The starting design was a 72-residue minibinder set against the N-acetyltransferase domain of amino-acid acetyltransferase from Neisseria meningitidis serogroup A.

Target sequence: VSIRQAHSGDIPHIAALIRPLEEQGILLHRSREYLENHISEFSILEHDGNLYGCAALKTFAEADCGEIACLAVSPQAQDGGYGERLLAHIIDKARGIGISRLFALSTNTGEWFAERGFQTASEDELPETRRKDYRSNGRNSHILVRRLHR

Starting binder: NKEKEKKLFEYFQKMSLENLKYEQKYVNKMKKKSIIYENTGPGLYFEIKFPKKVAQRLLKKAIKEKEKELKQ

Predicted complex (target, then binder):
């Protein structure tokens, strides 16, 4: 089992992984075009050439802020701790680029993040453009933040 | 509103015909009556909610445009 940077060739497999979660309202919809344009944000978890998970690290104008997004694990791999491994990978990546505040926005899984070092945050703590989006689109997401130590 | 729809149409206009058709298939099959699109192009980051029917209409229009361009 390994985690690596996603490439354009992974897009069909990433799309197949996340579409059911998007239909359930667990993940924000991401078109093929979006994935193509943002593939460098994605890390994937694979084993023997099979994709079992992905996560993205989003960055903002505020250089100390990041957001973990599009965290997904294949149903057949749910018991392997793969979500935790992807989170750890994203945290390491975030530290490496100077992020000290890592956000997660979740409607149904805020408890999962809270159990893993995230704390409830107000919308005022979001980077400016993300705060505007949060207020304007009517999402009812819980906002959580994990403060990262260098 | 009309400005938000203009932004969405511009987003669709940038897609390849193949990606437009993938997106149309997704939107046509989804059960929800609204969809959120995220614009993360240079400069600004926006998430905007649209009615399903608006997205369907704009996709159909963008596909027709792209097909006409390819015939030239």
């Amino acid at each position: 089992v390994s985690i690596r940077q996603a490439h354009s060739g992974d897009i069909p497999h990433i799309a197949a992984l996340i579409r059911p979660l998007e239909e359930q309202g667990i993940l924000l919809h991401r078109s093929r075009e979006y994935l193509e344009n943002h593939i460098s944000e994605f890390s994937i978890l694979e084993h023997d050439g099979n994709l079992y998970g992905c996560a993205a690290l989003k960055t903002f104008a505020e250089a100390d802020c990041g957001e973990i997004a599009c965290l997904a694990v294949s149903p057949q791999a749910q018991d392997g701790g793969y979500g935790e491994r992807l989170l750890a990978h994203i945290i390491d990546k975030a530290r490496g680029i100077g992020i000290s505040r890592l956000f997660a926005l979740s409607t149904n899984t805020g408890e999962w993040f809270a159990e893993r070092g995230f704390q409830t945050a107000s919308e005022d703590e979001l980077p400016e453009t993300r705060r505007k989006d949060y207020r304007s689109n009517g999402r009812n997401s819980h906002i959580l933040v994990r403060r990262l130590h260098r | 509103n009309k400005e938000k729809e203009k932004k969405l149409f511009e987003y669709f206009q940038k897609m390849s015909l193949e990606n437009l058709k993938y997106e149309q298939k997704y939107v046509n099959k989804m059960k929800k009556k609204s969809i959120i699109y995220e614009n993360t192009g240079p400069g600004l980051y926006f998430e905007i909610k649209f009615p399903k029917k608006v997205a369907q209409r704009l996709l159909k229009k963008a596909i027709k445009e792209k097909e006409k361009e390819l015939k030239q």

Two helices and two strands formed the binding face. On the helical side, the binder's Tyr11 hydrogen-bonded to target Ser31, its Asn19 to target Glu33 and Glu36, and its Glu23 to target His29. The strands lay across target Leu28 and Tyr34 and reached a charged patch made of target Lys58, Arg130 and Asp133. All structures and binding changes here came from a model's predictions, and none was measured.

The first candidate combined Y22E and E47I. Binder Tyr22 had rested against target Arg32, while Glu47 had made salt bridges to target Arg130 and Arg139 and contacts with Leu28, Asp133 and Asn137. Predicted affinity was much lower, and the starting design remained the current lead. Glu22 hardly reached the target, and Ile47 contacted only target Asn137. Losing the aromatic packing, the salt bridges or both could have been responsible.

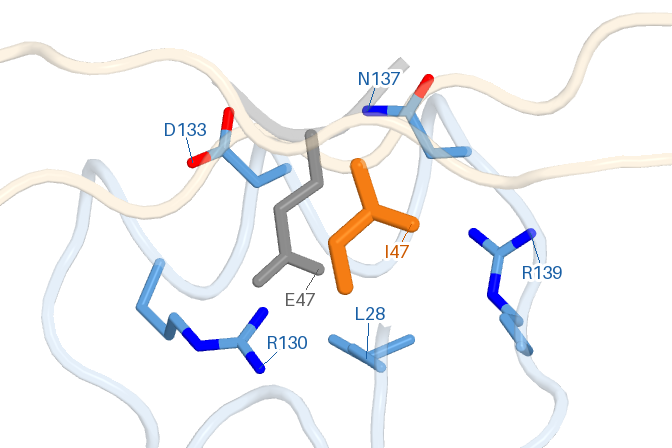
E47I beside target Leu28, Arg130, Asp133, Asn137 and Arg139, with the old side chain gray, the new one orange and target residues blue. In every panel, a dashed line is a polar contact in that particular model; the text follows the consensus of the predictions, so the two can differ.

Y22W and Y37R replaced two binder tyrosines, the first lying on target Arg32 and the second grazing target His29. Computed binding went down sharply, and the pair was dropped. The model could not place this binder reliably, so there were no new contacts to interpret. A bulkier ring or an added positive charge may have fitted poorly.

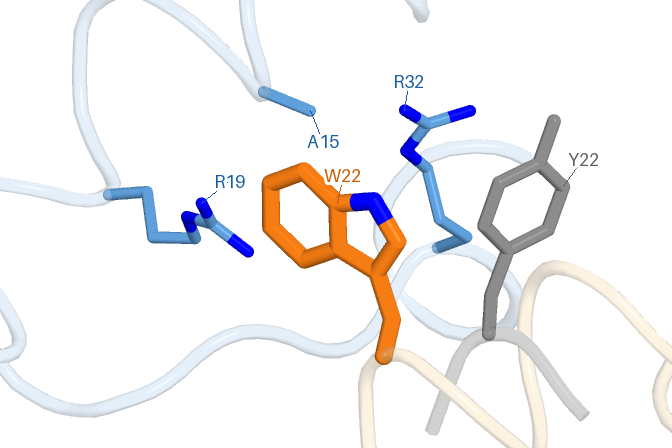
Y22W near target Ala15, Arg19 and Arg32.

The next candidate carried K32R, N39I, Y45D and E47I. Binder Lys32 had brushed target Glu23 and Gly25, Asn39 had lacked a steady partner, Tyr45 had lain against target Lys58 and Arg130, and Glu47 had held its arginine salt bridges. The modelled interface improved, and this became the current lead.

Asp45 formed a salt bridge with target Lys58 and a hydrogen bond to His38, which may have outweighed repulsion from nearby target Glu41. Ile47 settled against target Leu28, Arg130 and Asp133, binder Arg32 engaged target Glu23, and Ile39 grazed target Tyr34. A backbone hydrogen bond also appeared between binder Ile36 and target His29. No single substitution could be credited, but the Glu47 salt bridges were evidently dispensable in this setting.

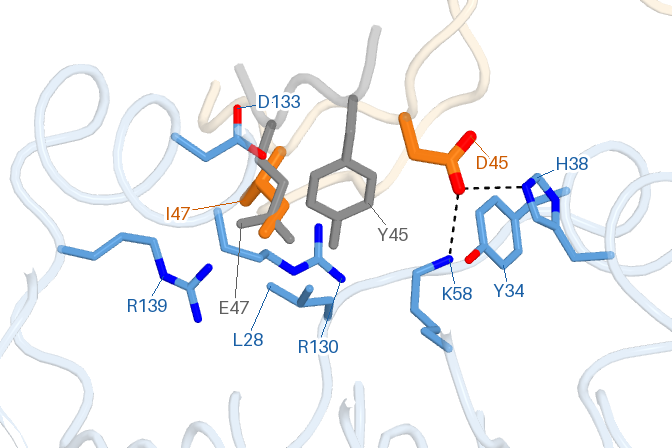
E47I and Y45D among target Leu28, His38, Lys58, Arg130 and Asp133.

I36A and F50V shrank two strand residues. Binder Ile36 had touched target Leu28 and bonded through its backbone to His29, whereas Phe50 had made no lasting target contact. The candidate was predicted to bind more tightly and was carried forward. Ala36 kept the backbone bond and gave up the side-chain packing, suggesting that the main chain mattered most there. The contacts did not explain the gain.

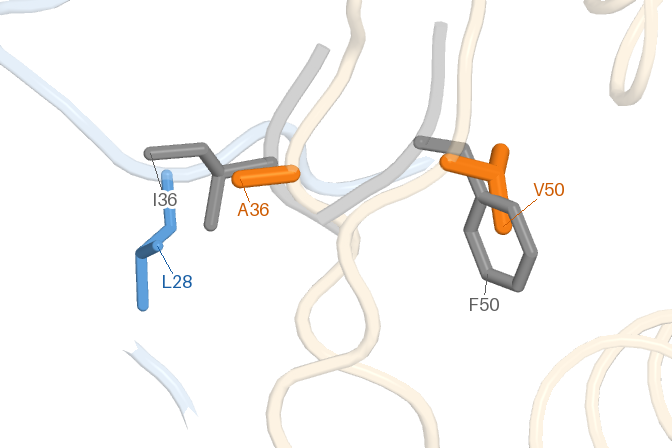
I36A and F50V with target Leu28.

M15F and N19A changed a methionine resting on target Glu33 and an asparagine hydrogen-bonded to target Glu33 and Glu36. The modelled interface deteriorated badly, so neither was kept. Phe15 lay against target Ser31 and Glu33, but Ala19 had no steady partner. An amide can donate hydrogen bonds to carboxylates, and the new ring probably could not make up for their loss.

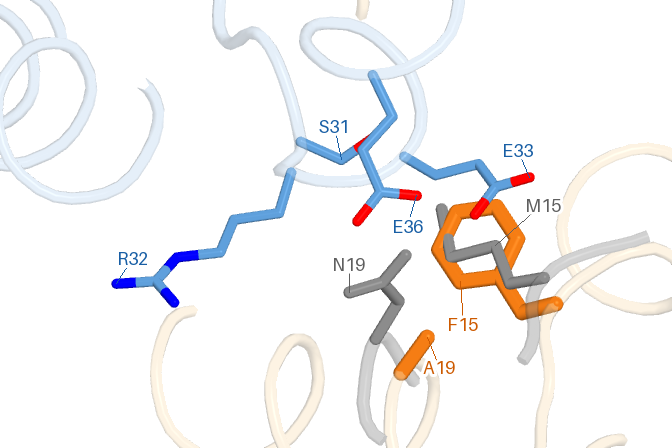
M15F and N19A facing target Ser31, Arg32, Glu33 and Glu36.

K14N came with Y37L. Binder Lys14 had only skimmed target Glu33, and Tyr37 by now sat against target His29. Computed binding went up, making this the current lead. Both new residues kept much the same contacts. Elsewhere, binder Lys4 gained a hydrogen bond to target Asn137, Ile47 regained target Arg130, and Glu38 traded packing on target Leu28 for Lys58. The benefit may therefore have come from a small resettling of the interface.

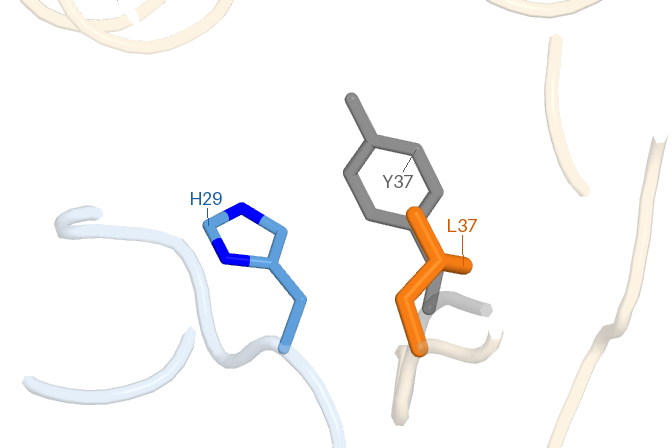
Y37L beside target His29.

K4Q and I48V followed. Binder Lys4 had hydrogen-bonded to target Ser136 and Asn137, and Ile48 had made glancing contact with that asparagine. Predicted affinity was essentially unchanged, and the current lead stood. Gln4 retained a bond to target Asn137 but none to Ser136, while Val48 stayed marginal. A neutral polar side chain seemed sufficient at position 4.

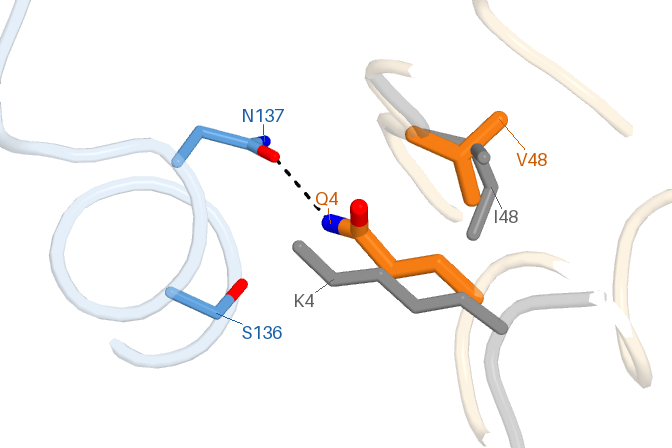
K4Q and I48V near target Ser136 and Asn137.

Y11K and N14Y both fell in the first helix. Binder Tyr11 had hydrogen-bonded to target Ser31 and the Tyr34 backbone, and Asn14 had lain just within reach of target Glu33. This candidate was predicted to bind much more weakly and was set aside. Lys11 formed a salt bridge with target Glu33, binder Asn19 lost its bond to that glutamate, and Tyr14 found no steady partner. The new charge pair apparently could not replace the hydrogen-bond network.

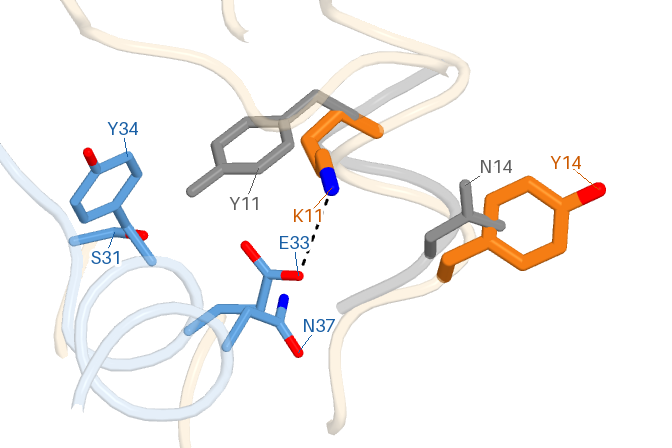
Y11K and N14Y with target Ser31, Glu33, Tyr34 and Asn37.

I35Q and I47W replaced two isoleucines, the first lying on target His29 and the second among target Leu28, Arg130 and Asp133. Computed binding fell steeply, leaving the current lead in place. The binder shifted: Trp47 contacted target Leu28 and Asn137, Gln35 merely brushed target Glu23, and binder Thr40 gained a backbone bond to target His29 as Ala36 lost its own. The large indole, the loss of hydrophobic packing at position 35 or both may have displaced the strands.

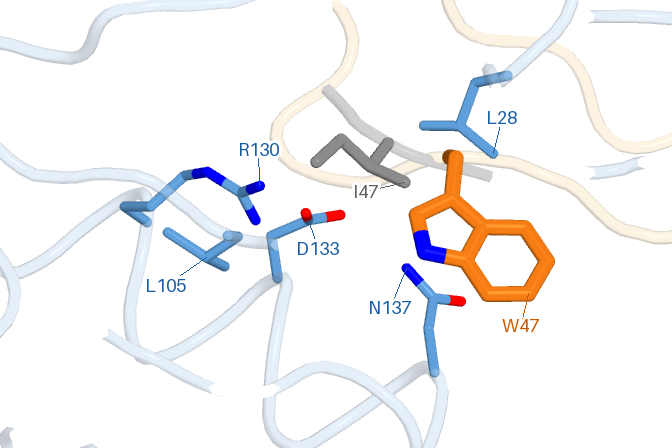
I47W among target Leu28, Leu105, Arg130, Asp133 and Asn137.

I48V was next paired with K49L. Both old residues had grazed target Asn137, and binder Lys49 had also reached target Asn140. The modelled interface was about as good as before, and the pair was not adopted. Val48 had no steady contact, Leu49 skimmed target Asn137 and Gly138, and binder Lys4 exchanged some hydrogen bonds for a salt bridge to target Asp133. Positions 48 and 49 appeared to contribute little directly.

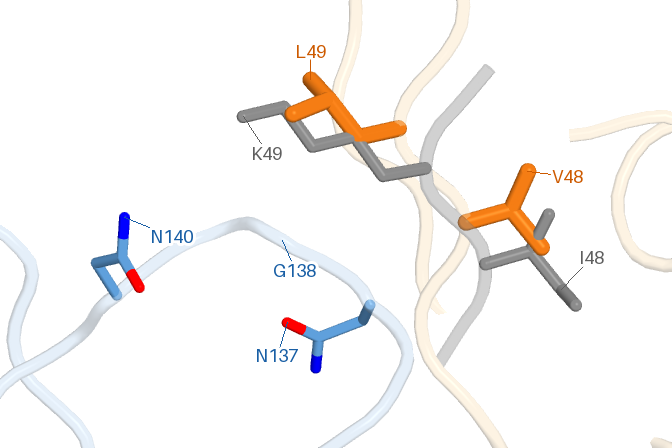
K49L and I48V near target Asn137, Gly138 and Asn140.

Y26L and E38L introduced two leucines. Binder Tyr26 had lain across target Arg19, Glu23 and His29. Binder Glu38 had formed salt bridges with target Arg30, Lys58 and Arg130, plus a hydrogen bond to Tyr34. Predicted affinity was far lower, and the candidate was discarded. Leu38 kept the backbone bond to target His29 and touched Leu28, Arg30 and Tyr34, while Leu26 scarcely reached the target. Leaving the basic cluster without this carboxylate was a likely cost, although the lost ring could also have mattered.

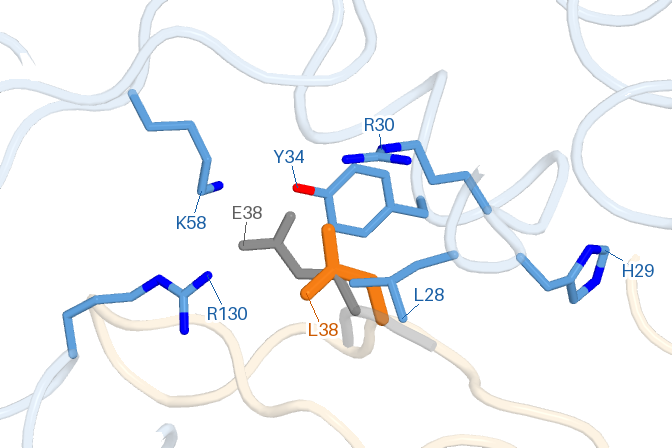
E38L among target Leu28, His29, Arg30, Tyr34, Lys58 and Arg130.

L37Y restored the original tyrosine, alongside K49G. Binder Leu37 had rested on target His29, and Lys49 had lightly touched target Asn137 and Asn140. Computed binding went down, so the current lead was retained. Tyr37 still met target His29 and Gly49 stayed peripheral, but binder Tyr11 and Glu38 lost their hydrogen bonds to target Tyr34. Leucine may have suited position 37 better, or the flexible glycine may have loosened its strand.

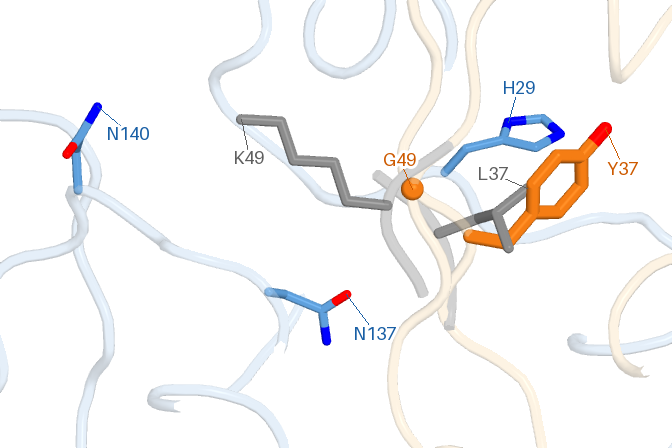
L37Y and K49G with target His29, Asn137 and Asn140.

M15R, R32T, A36W and I39F were made together. Binder Met15 had lain on target Glu33, and Ala36 had bonded to the target His29 backbone. Binder Arg32 had skimmed target residues 22 to 25, and Ile39 had brushed target Tyr34. The modelled interface deteriorated severely, and none was kept. No dependable binding arrangement emerged. Tryptophan might have crowded the backbone pairing, but its effect could not be separated from the others.

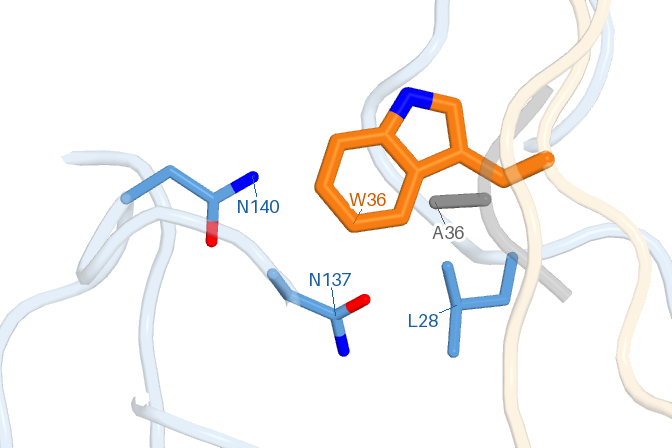
A36W near target Leu28, Asn137 and Asn140.

E23A and E38K replaced two binder glutamates. The first had hydrogen-bonded to target His29 and touched Ser31, and the second had paired with target Arg30, Lys58 and Arg130. The candidate was predicted to bind far more weakly and was rejected. Its position on the target was uncertain. Lysine facing a positive cluster would plausibly be repelled, and alanine could not supply the side-chain bond to the histidine.

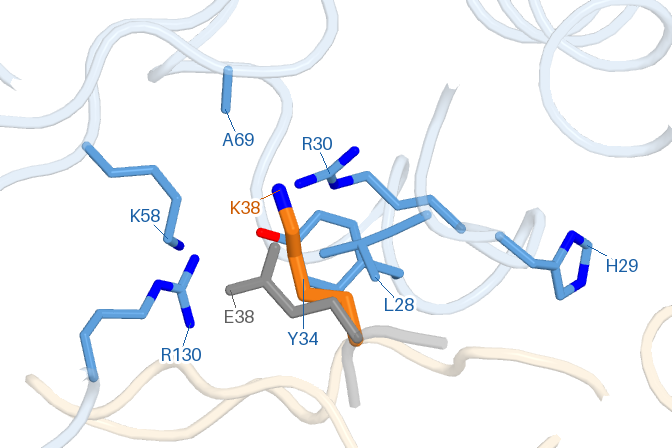
E38K, laid onto the earlier design's pose, near target Arg30, Tyr34, Lys58 and Arg130.

L44I and I47L swapped isomers in the second strand. Binder Leu44 had grazed target Thr129, and Ile47 had nestled against target Leu28, Arg130 and Asp133. Predicted affinity was lower, and the swaps were not retained. Ile44 made no steady contact, while Leu47 lay on target Asp133 and Asn137, no longer on Leu28 or Arg130. Branching, as well as hydrophobicity, seemed to matter at position 47.

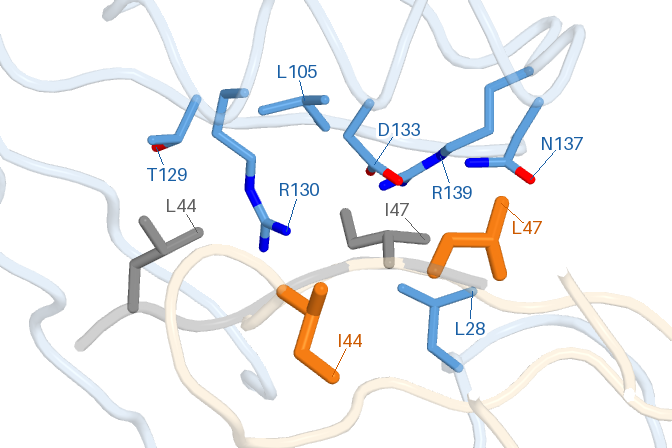
I47L and L44I with target Leu28, Thr129, Arg130, Asp133 and Asn137.

Another candidate combined E23L, R32N, L37H and D45W. Binder Glu23 and Leu37 had both contacted target His29, binder Arg32 had sat at the rim, and Asp45 had engaged target His38 and Lys58. Computed binding dropped heavily, and the current lead stayed. The model gave no trustworthy placement. Replacing two bonded carboxylates with hydrophobic groups was one plausible cause.

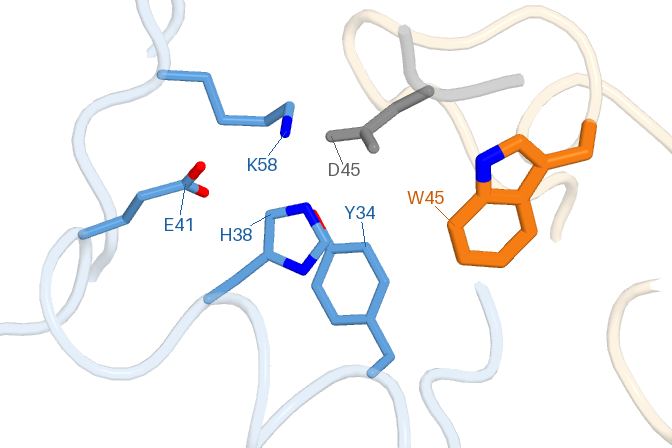
D45W, overlaid on the earlier design's pose, with target Tyr34, His38, Glu41 and Lys58.

E23Q and D45S put neutral polar groups in place of the same two acids, the partners of target His29 and of target His38 and Lys58. Predicted affinity was much lower, and the pair was dropped. The complex was again too uncertain for its contacts to be read. Polarity alone was apparently insufficient at one or both positions.

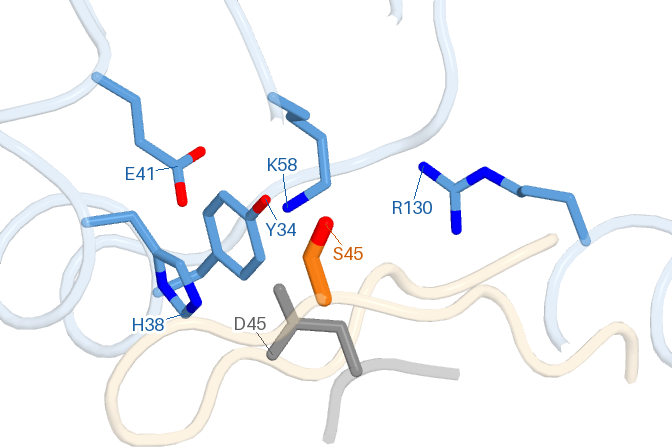
D45S, superposed on the earlier design's pose, near target His38, Glu41 and Lys58.

M15L and E23D altered the binder methionine on target Glu33 and the glutamate against target His29 and Ser31. The modelled interface deteriorated greatly, so neither was carried forward. No reliable pose was found. Aspartate keeps the charge but is one carbon shorter, suggesting that reach mattered at position 23, though the methionine substitution could also have been responsible.

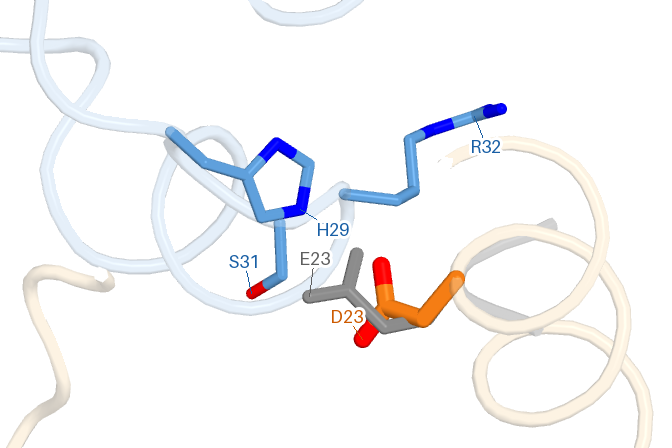
E23D beside target His29, Ser31 and Arg32.

L37D and E38W changed neighbours in the first strand, where binder Leu37 had touched target His29 and Glu38 had bridged the target's basic cluster. The candidate was predicted to bind much more weakly and was not kept. The binder moved, with Asp37 meeting target Leu28 and the His29 backbone, and Trp38 resting on that histidine. The position 38 salt bridges were gone, and the added packing apparently did not compensate.

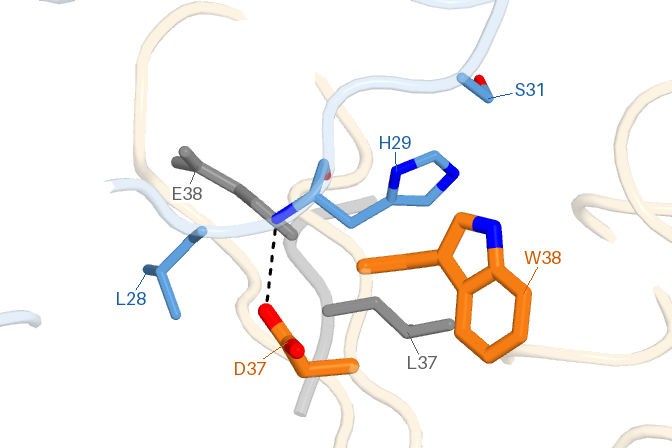
E38W and L37D, with the old binder laid onto the new pose, near target Leu28, His29 and Ser31.

The best design overall was the one reached with K14N and Y37L, which also carried K32R, I36A, N39I, Y45D, E47I and F50V. Its predicted affinity was far higher than that of the start, and its interface was modelled with confidence.

Final binder: NKEKEKKLFEYFQNMSLENLKYEQKYVNKMKRKSIALEITGPGLDFIIKVPKKVAQRLLKKAIKEKEKELKQ

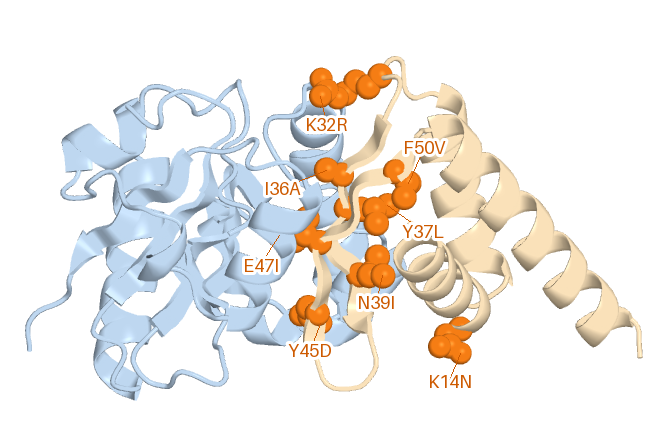
The final complex, with the target pale blue, the binder pale orange and side chains that differ from the start as orange spheres.

The predictions favored acidic residues facing the target's basic patch: binder Glu38 for target Arg30, Lys58 and Arg130, and binder Asp45 for target Lys58 and His38. Around target His29, they favored a full-length glutamate at binder position 23, packing from Tyr26, Ile35 and Leu37, and backbone pairing through positions 36 and 38, with alanine sufficient at 36. Along target residues 31 to 36, the preferred designs kept binder Tyr11 and Asn19 for hydrogen bonds and Met15 and Tyr22 for packing. Isoleucine at 47 appeared to fit target Leu28 and Arg130 better than leucine or tryptophan, while binder positions 4, 48 and 49 tolerated modest changes.

Because substitutions always came in groups, these preferences for single positions remained inferences. The predictions disfavored candidates that neutralized, reversed or shortened the acids at 23, 38 and 45, replaced the helical tyrosines at the interface, or put tryptophan into the contacting strands.